Designing a minibinder against a catalase-related protein

The target is a catalase-related domain-containing protein from Bacteroidota, or possibly one domain of it. Its site is mostly helical, with hydrophobic side chains bordered by polar and charged ones.

Target sequence: MTTVQQKITKPNDFKQAGDFYRSLSETDKASLIKNLSGDLAAVKNKDVARKMVGYFYLADADYGTRLAKALNFSREEVEALFRK

Starting binder, 65 residues: MSKDALDRILKKLVAFIPFFDAILQEIRDEEDDKDDEKKKKEYAEIIPLMASIFRDIIDIIIKNQ

The two are predicted to dock like this:
């Protein structure tokens, strides 16, 4: 059995978290985005915050997009969410 | 809290285990040798953040029952 996850991502690793988000009402999505963006805004190292938004984007594009907007990420920072 | 309610909550939380595991694996894989101090600093920032995120998710789950 090989444990190496080279160039192959496991889409299911993020899909289940995305499925949770997609199952929420719009009111609950807005509440979750507000709470998450508050936690991410408190992070001193903004590279860490951007990485986390990228992971939420992999779970669901709306999830990551709303977080990026709430955190006032620039166009360049948003484009970086799609790298790697 | 009833056993059925706890089971429903736990099933929703299980959805985030692969999400957090994949994130931690990517950080472990980033720079394996000479950058142990960088990895320690990233873990020191990311682990408390993950705890806060997990709490935010739990809050939504409990709200919905």
């Amino acid at each position: 059995m090989t444990t190496v996850q080279q160039k192959i991502t496991k889409p299911n690793d993020f899909k289940q978290a995305g499925d949770f988000y997609r199952s929420l009402s719009e009111t609950d999505k807005a509440s979750l985005i507000k709470n998450l963006s508050g936690d991410l805004a408190a992070v001193k190292n903004k590279d860490v915050a951007r990485k986390m938004v990228g992971y939420f984007y992999l779970a669901d594009a709306d999830y990551g997009t709303r977080l990026a907007k709430a955190l006032n990420f620039s166009r360049e920072e948003v484009e970086a969410l799609f790298r790697k | 809290m009833s056993k059925d309610a706890l089971d429903r909550i736990l099933k929703k939380l299980v959805a985030f285990i692969p999400f957090f595991d994949a994130i931690l694996q990517e950080i472990r894989d980033e720079e394996d040798d000479k950058d142990d101090e960088k990895k320690k600093k990233e873990y020191a920032e990311i682990i408390p953040l993950m705890a806060s995120i997990f709490r935010d998710i739990i809050d939504i789950i409990i709200k919905n029952q």

All structures and binding outcomes here are computed, with nothing measured. The binder's first helix lies against target Phe14, Phe20 and Tyr55, and its second against target Leu32, Leu36 and Val48. Every edit is made in the binder, starting from the working design, the best so far.

1. Q: Is Ala15→Lys + Glu26→Asp + Ile53→Met + Asp56→Thr a predicted gain, a loss or neutral for binding? A: A loss. Binder Met53 reaches more of the target, adding Leu40 and Met52, and Thr56 removes a negative charge beside target Asp39. However, position 56 loses target Leu36, and binder Phe19 loses its backbone hydrogen bond to target Asp13. Those losses may outweigh the gains.

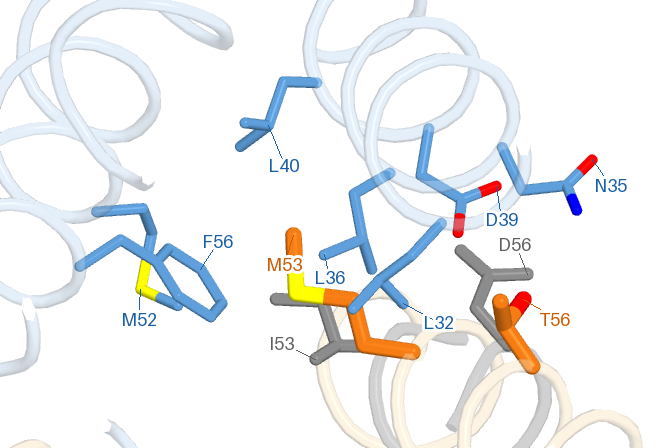
Ile53→Met and Asp56→Thr near target Leu36, Asp39 and Met52, with old side chains gray, new ones orange and target residues blue. Each close-up shows one of several predicted models, with close polar atoms joined by dashes; a bond that most other predictions lack is treated as absent in the text.

2. Q: In your view, does Pro18→Gln + Glu42→Asp + Glu45→Asp make the binder stick better? A: No, predicted binding stays roughly where it was. The shorter acids give up a salt bridge to target Lys51 and a hydrogen bond to target Asn45, while binder Gln18 only grazes target Asp13. These polar contacts seem dispensable here, perhaps because water competes for them.

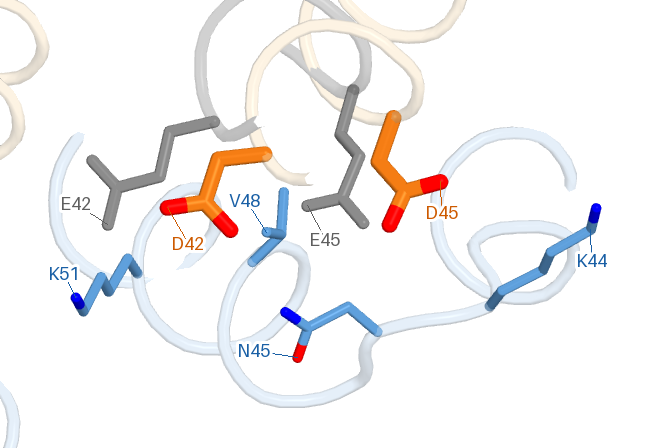
Glu42→Asp and Glu45→Asp beside target Asn45, Val48 and Lys51.

3. Q: Does the Val14→Leu + Phe19→Val + Ser52→Asp + Asp56→Lys variant bind more or less avidly than the working design? A: Far less avidly, by prediction, and it cannot be placed reliably on the target. Binder Phe19 sits among target Phe14, Ala17, Tyr55 and Phe56, a space valine may be too short to fill. Binder Asp52 would also bring a like charge toward target Asp39.

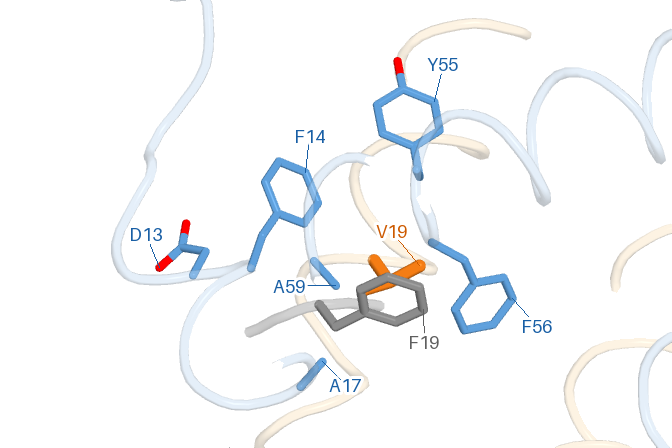
Phe19→Val among target Phe14, Ala17, Tyr55 and Phe56.

4. Q: Does Glu30→Gln + Ile46→Val + Ser52→Arg favor binding or disfavor it? A: Neither, the calculation suggests. Binder Gln30 drops the salt bridge to target Lys51, while Val46 still touches target Val48. Binder Arg52 rests against target Asp39 without forming a salt bridge, so opposite charges do not guarantee a pairing.

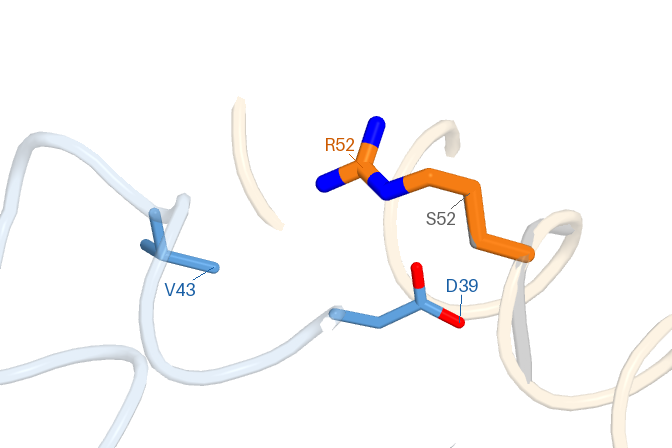
Ser52→Arg beside target Asp39 and Val43.

5. Q: Is the Phe16→Trp + Ile23→Arg + Ile57→Leu variant worth pursuing? A: No, it is predicted to bind far worse, with no dependable bound arrangement. Binder Ile23 lies against target Met52 and Tyr55, where arginine's charge could be costly to bury. Binder Trp16 might also crowd target Ala17 and Phe20. The original remains the working design.

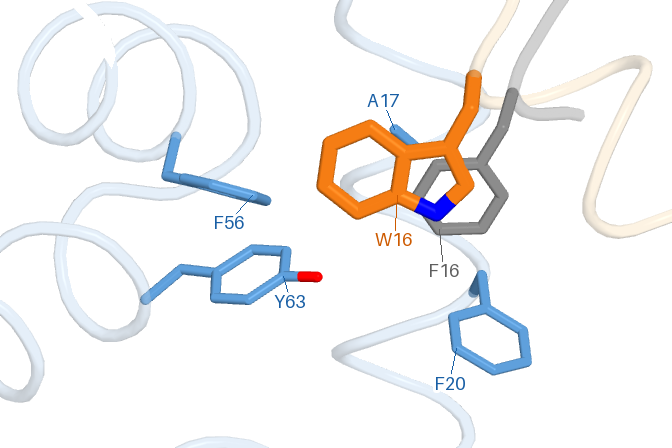
Phe16→Trp, overlaid on the earlier design's pose, near target Ala17 and Phe20.

6. Q: In what direction, if any, would Phe19→Met + Asp56→Thr + Ile60→Phe move binding? A: Upward, by prediction. Binder Phe60 keeps target Leu24, Ser31 and Leu32 and adds Phe20 and Asp28. Thr56 replaces a likely repulsion from target Asp39 with a hydrogen bond, and Met19 keeps phenylalanine's contacts. Fuller packing and charge relief plausibly help, though threonine also appears in the unsuccessful design 1. All three edits enter the working design.

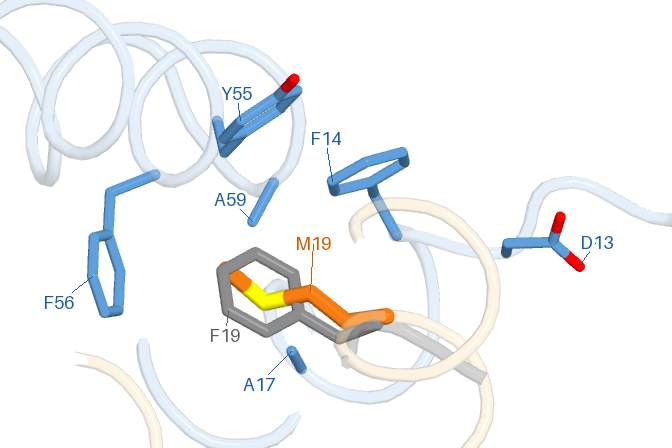
Phe19→Met among target Asp13, Phe14, Tyr55 and Phe56.

7. Q: How would you label Ala15→Met + Phe16→His + Ala22→Ser: gain, loss or neutral? A: A predicted gain. Binder Met15 extends beyond target Gln16 to Asp19 and Phe20, while His16 and Ser22 keep their predecessors' partners. That added reach may explain the result, even as binder Met19 slips away from target Tyr55 and Phe56. The working design takes all three edits.

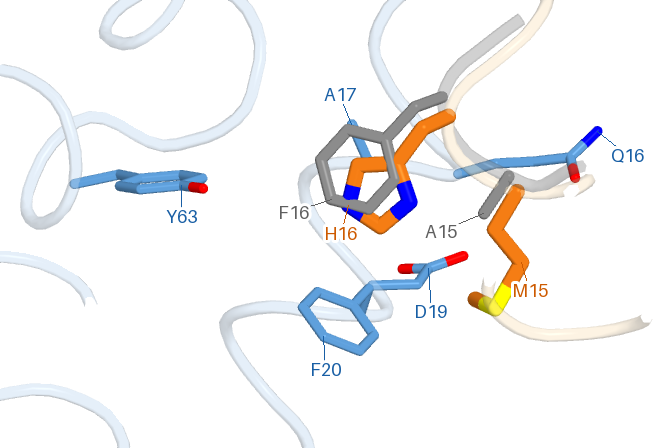
Ala15→Met and Phe16→His near target Gln16, Asp19 and Phe20.

8. Q: Would you expect Ile23→Phe + Ile53→Leu + Phe60→Tyr to strengthen the binder's hold? A: No, modelled binding gets worse. Binder Tyr60 makes hydrogen bonds to target Ser31, Leu32 and Asn35 but leaves Phe20, Leu24 and Asp28. Binder Leu53 loses target Leu36 and Phe56, and Phe23 loses target Phe14. The new hydrogen bonds apparently do not repay the displaced hydrophobic packing.

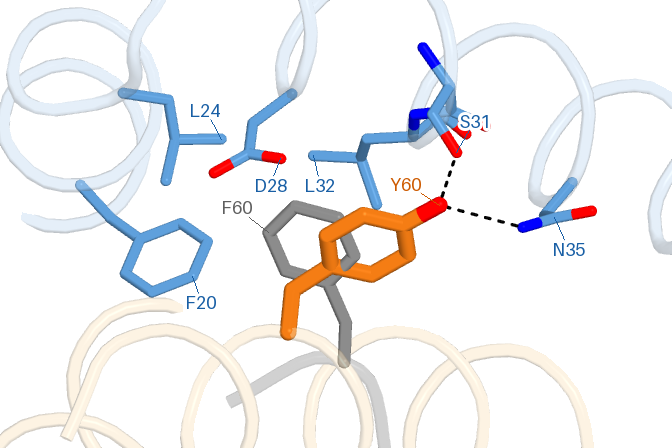
Phe60→Tyr among target Phe20, Leu24, Ser31 and Asn35.

9. Q: Is the Met19→Leu + Ile23→Leu + Glu26→Tyr + Met50→Phe variant more or less avid than the working design? A: Much less avid, in the prediction. Binder Leu19 loses target Ala17 and the backbone hydrogen bond to Asp13, and Leu23 shifts from target Phe14 toward Val48. Binder Tyr26 gives up the hydrogen bond to target Tyr55, and Phe50 loses target Met52. Hydrophobicity without the matching shape seems insufficient.

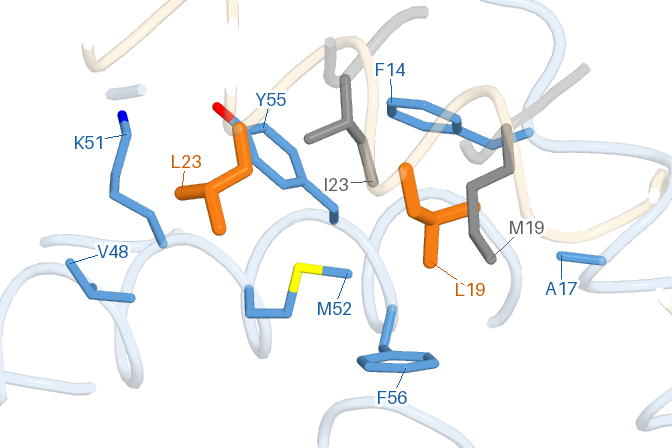
Met19→Leu and Ile23→Leu near target Phe14, Met52 and Tyr55.

10. Q: Is binding favored or disfavored by Ile46→Asp + Leu49→Ile + Phe60→Ile? A: Strongly disfavored, computation says, with no trustworthy placement. Binder Asp46 would put a charge against target Val48, and Ile49 changes the shape facing target Leu40, Val43 and Met52. Ile60 restores the starting residue, so losing the ring may hurt but is unlikely to explain everything.

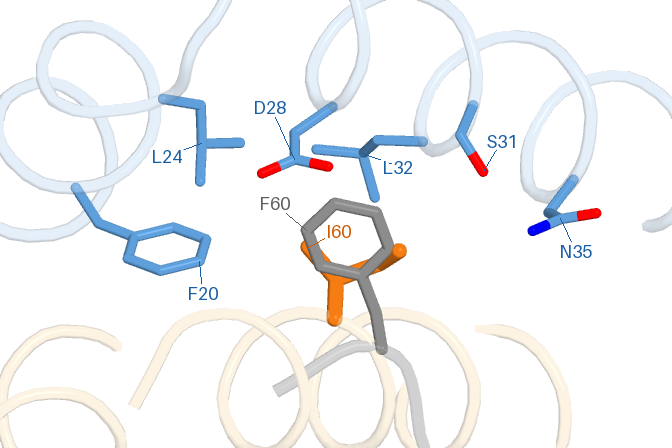
Phe60→Ile among target Phe20, Leu24 and Leu32.

11. Q: Does Val14→Ile + Ile23→Leu + Ile61→Phe + Asn64→Ile deserve pursuing for binding? A: No, its computed binding is much worse. Binder Leu23 again loses target Phe14, while Phe61 merely keeps target Phe20, and Ile14 and Ile64 offer little contact. Binder Met15, though unedited, loses target Asp19, Phe20 and its backbone hydrogen bond to Ala17, suggesting that the first helix sits less well.

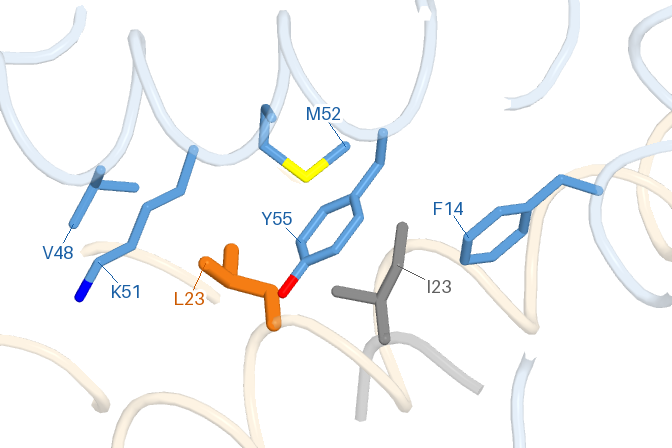
Ile23→Leu near target Phe14, Lys51 and Tyr55.

12. Q: Which way, if any, does Lys11→Arg + Glu26→Asp + Ile27→Phe + Ile46→Ala shift binding? A: Upward, as modelled. Binder Phe27 meets target Lys51, probably along its hydrocarbon stem, where isoleucine made no lasting contact. Asp26 keeps the hydrogen bond to target Tyr55, Ala46 eases off target Val48, and Arg11 stays clear. Binder Lys38 gains a salt bridge to target Asp47, and Met19 regains target Phe56. The credit cannot be divided, and all four edits join the working design.

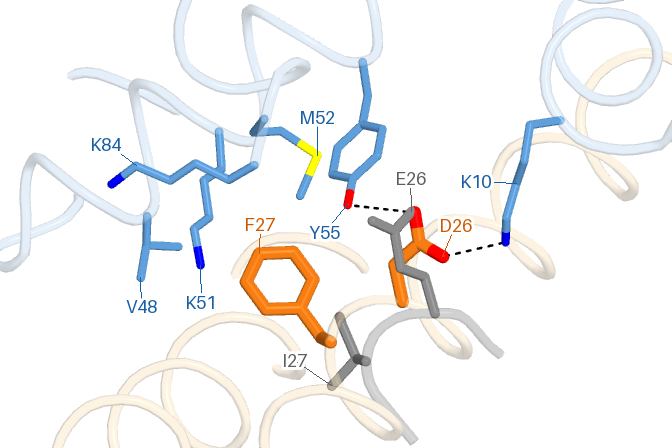
Glu26→Asp and Ile27→Phe beside target Lys51 and Tyr55.

13. Q: Gain, loss or neutral: which describes Met19→Leu + Glu45→Asn + Thr56→Leu? A: A large predicted loss, leaving the binder's placement uncertain. Leucine at binder position 56 cannot make threonine's hydrogen bond to target Asp39. Leucine at 19 accompanies a second steep drop, hinting that its branching fits poorly beside target Phe14 and Ala17.

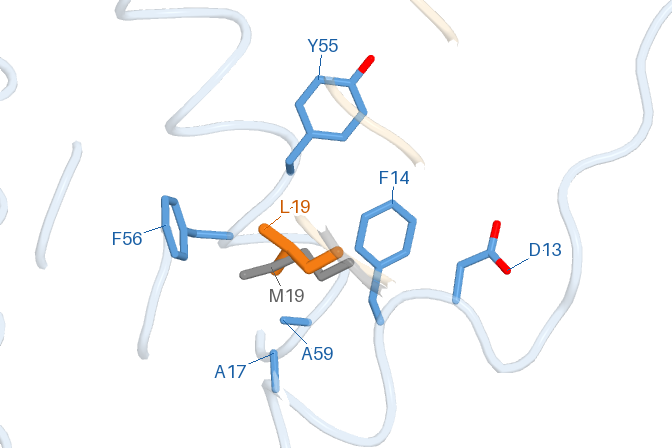
Met19→Leu among target Phe14, Ala17 and Phe56.

14. Q: Do you think Lys38→Glu + Glu45→Arg + Phe60→Leu helps the binder stick? A: No, it makes predicted binding far worse. Binder Glu38 loses the salt bridge to target Asp47, Arg45 loses the hydrogen bond to target Asn45, and Leu60 loses target Ser31. Binder Glu42 also parts from target Lys51. Design 2 tolerates similar losses at 42 and 45, so suspicion leans toward 38, 60 or the reversed charges.

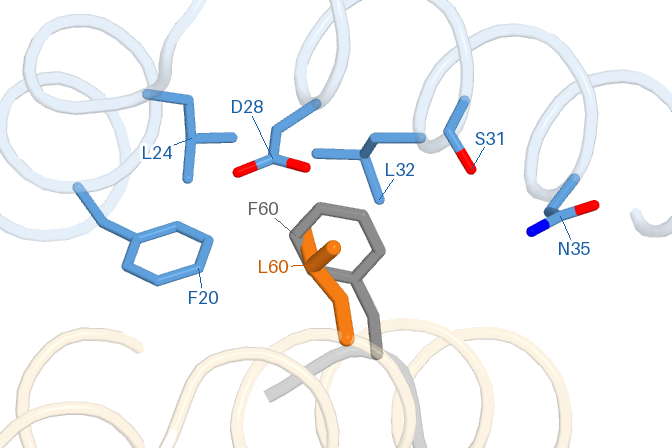
Phe60→Leu among target Phe20, Leu24, Ser31 and Leu32.

15. Q: Would Lys12→Arg + Ser22→Tyr + Phe27→Pro bind more or less avidly than the working design? A: Far less avidly, the prediction says. Binder Tyr22 reaches additional target residues, including Lys7, Ile8 and Thr9, but Pro27 abandons target Lys51 and Asp26 loses its hydrogen bond to target Tyr55. Proline lacks a backbone amide hydrogen and may distort the first helix, while tyrosine may crowd it.

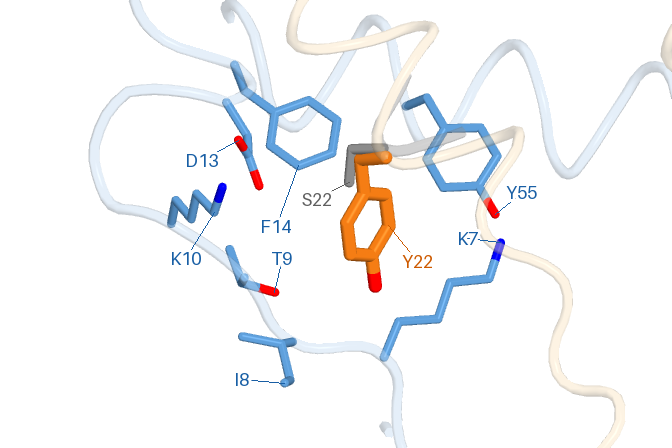
Ser22→Tyr near target Lys7, Ile8, Asp13 and Phe14.

16. Q: Does Val14→Gln + Pro18→Lys + Ser22→Met + Glu42→Gln work for binding or against it? A: Against it, by prediction. Binder Gln42 sheds both a like-charge approach to target Asp47 and the salt bridge to target Lys51. Lys18 and Met22 find no new partners, and binder Met19 loses its backbone hydrogen bond to target Asp13. That bond also disappears harmlessly in design 2, so the contacts leave the cause unclear.

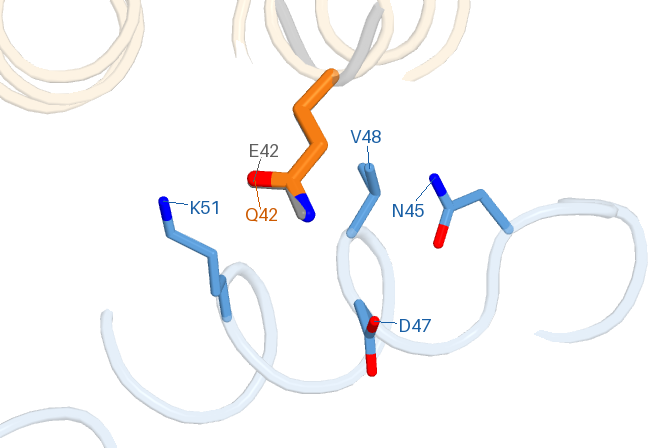
Glu42→Gln beside target Asp47, Val48 and Lys51.

17. Q: Is Val14→Ser + Pro18→Tyr + Glu42→Met + Ile53→Val worth taking forward? A: No, it is expected to bind worse. The shorter binder Val53 loses target Met52, and Met19 loses target Phe56, perhaps loosening the hydrophobic center. Binder Met42 touches target Lys51 but cannot form a salt bridge, although Asp26 picks one up. Ser14 and Tyr18 add no partners.

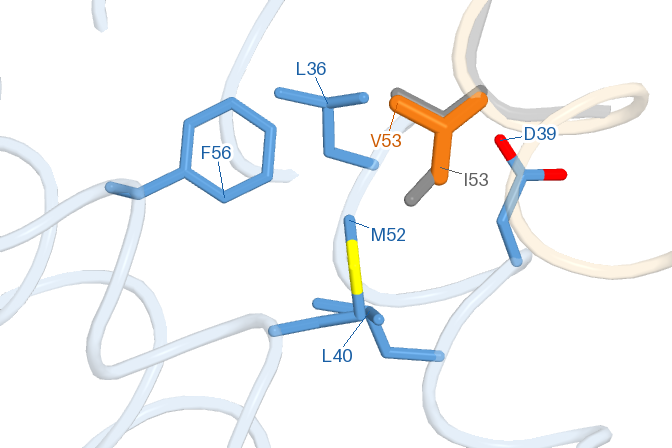
Ile53→Val among target Leu36, Met52 and Phe56.

The best overall is design 12, which carries the edits of designs 6, 7 and 12. It is predicted to bind far better than the starting binder, with a confidently modelled interface.

Final sequence: MSKDALDRILRKLVMHIPMFDSILQDFRDEEDDKDDEKKKKEYAEAIPLMASIFRTIIDFIIKNQ

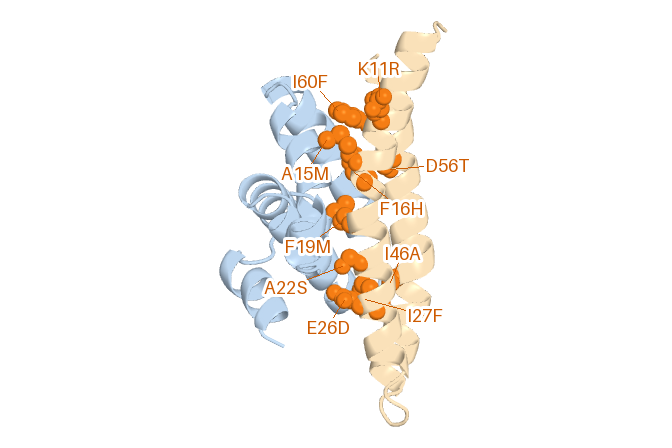
The final complex, with the target pale blue, the binder pale orange and side chains that differ from the start as orange spheres.

What does this target want? Since edits always come in groups, each preference is an inference. The predictions favor a well-fitted hydrophobic center: on the binder's first helix, Met15 reaching target Phe20, Met19 against target Phe14 and Phe56, and Ile23 against target Met52 and Tyr55. On the second helix, they favor Leu49 by target Leu40 and Val43, Ile53 by target Leu36, Met52 and Phe56, and Phe60 spanning target Phe20, Leu24 and Leu32.

Around that center, the predictions favor a small binder residue at 22, an acid at 26 to hydrogen-bond with target Tyr55, Phe27 against target Lys51, Lys38 opposite target Asp47, and Thr56 beside target Asp39. Binder positions 30 and 46 tolerate modest changes.

They discourage charge at binder positions 23 and 46, an acid at 52 and proline at 27. They also warn against assuming that similar side chains are interchangeable: every design with valine or leucine at 19, a replacement for Ile23 or Ile53, or a replacement for Phe60 is predicted to bind worse.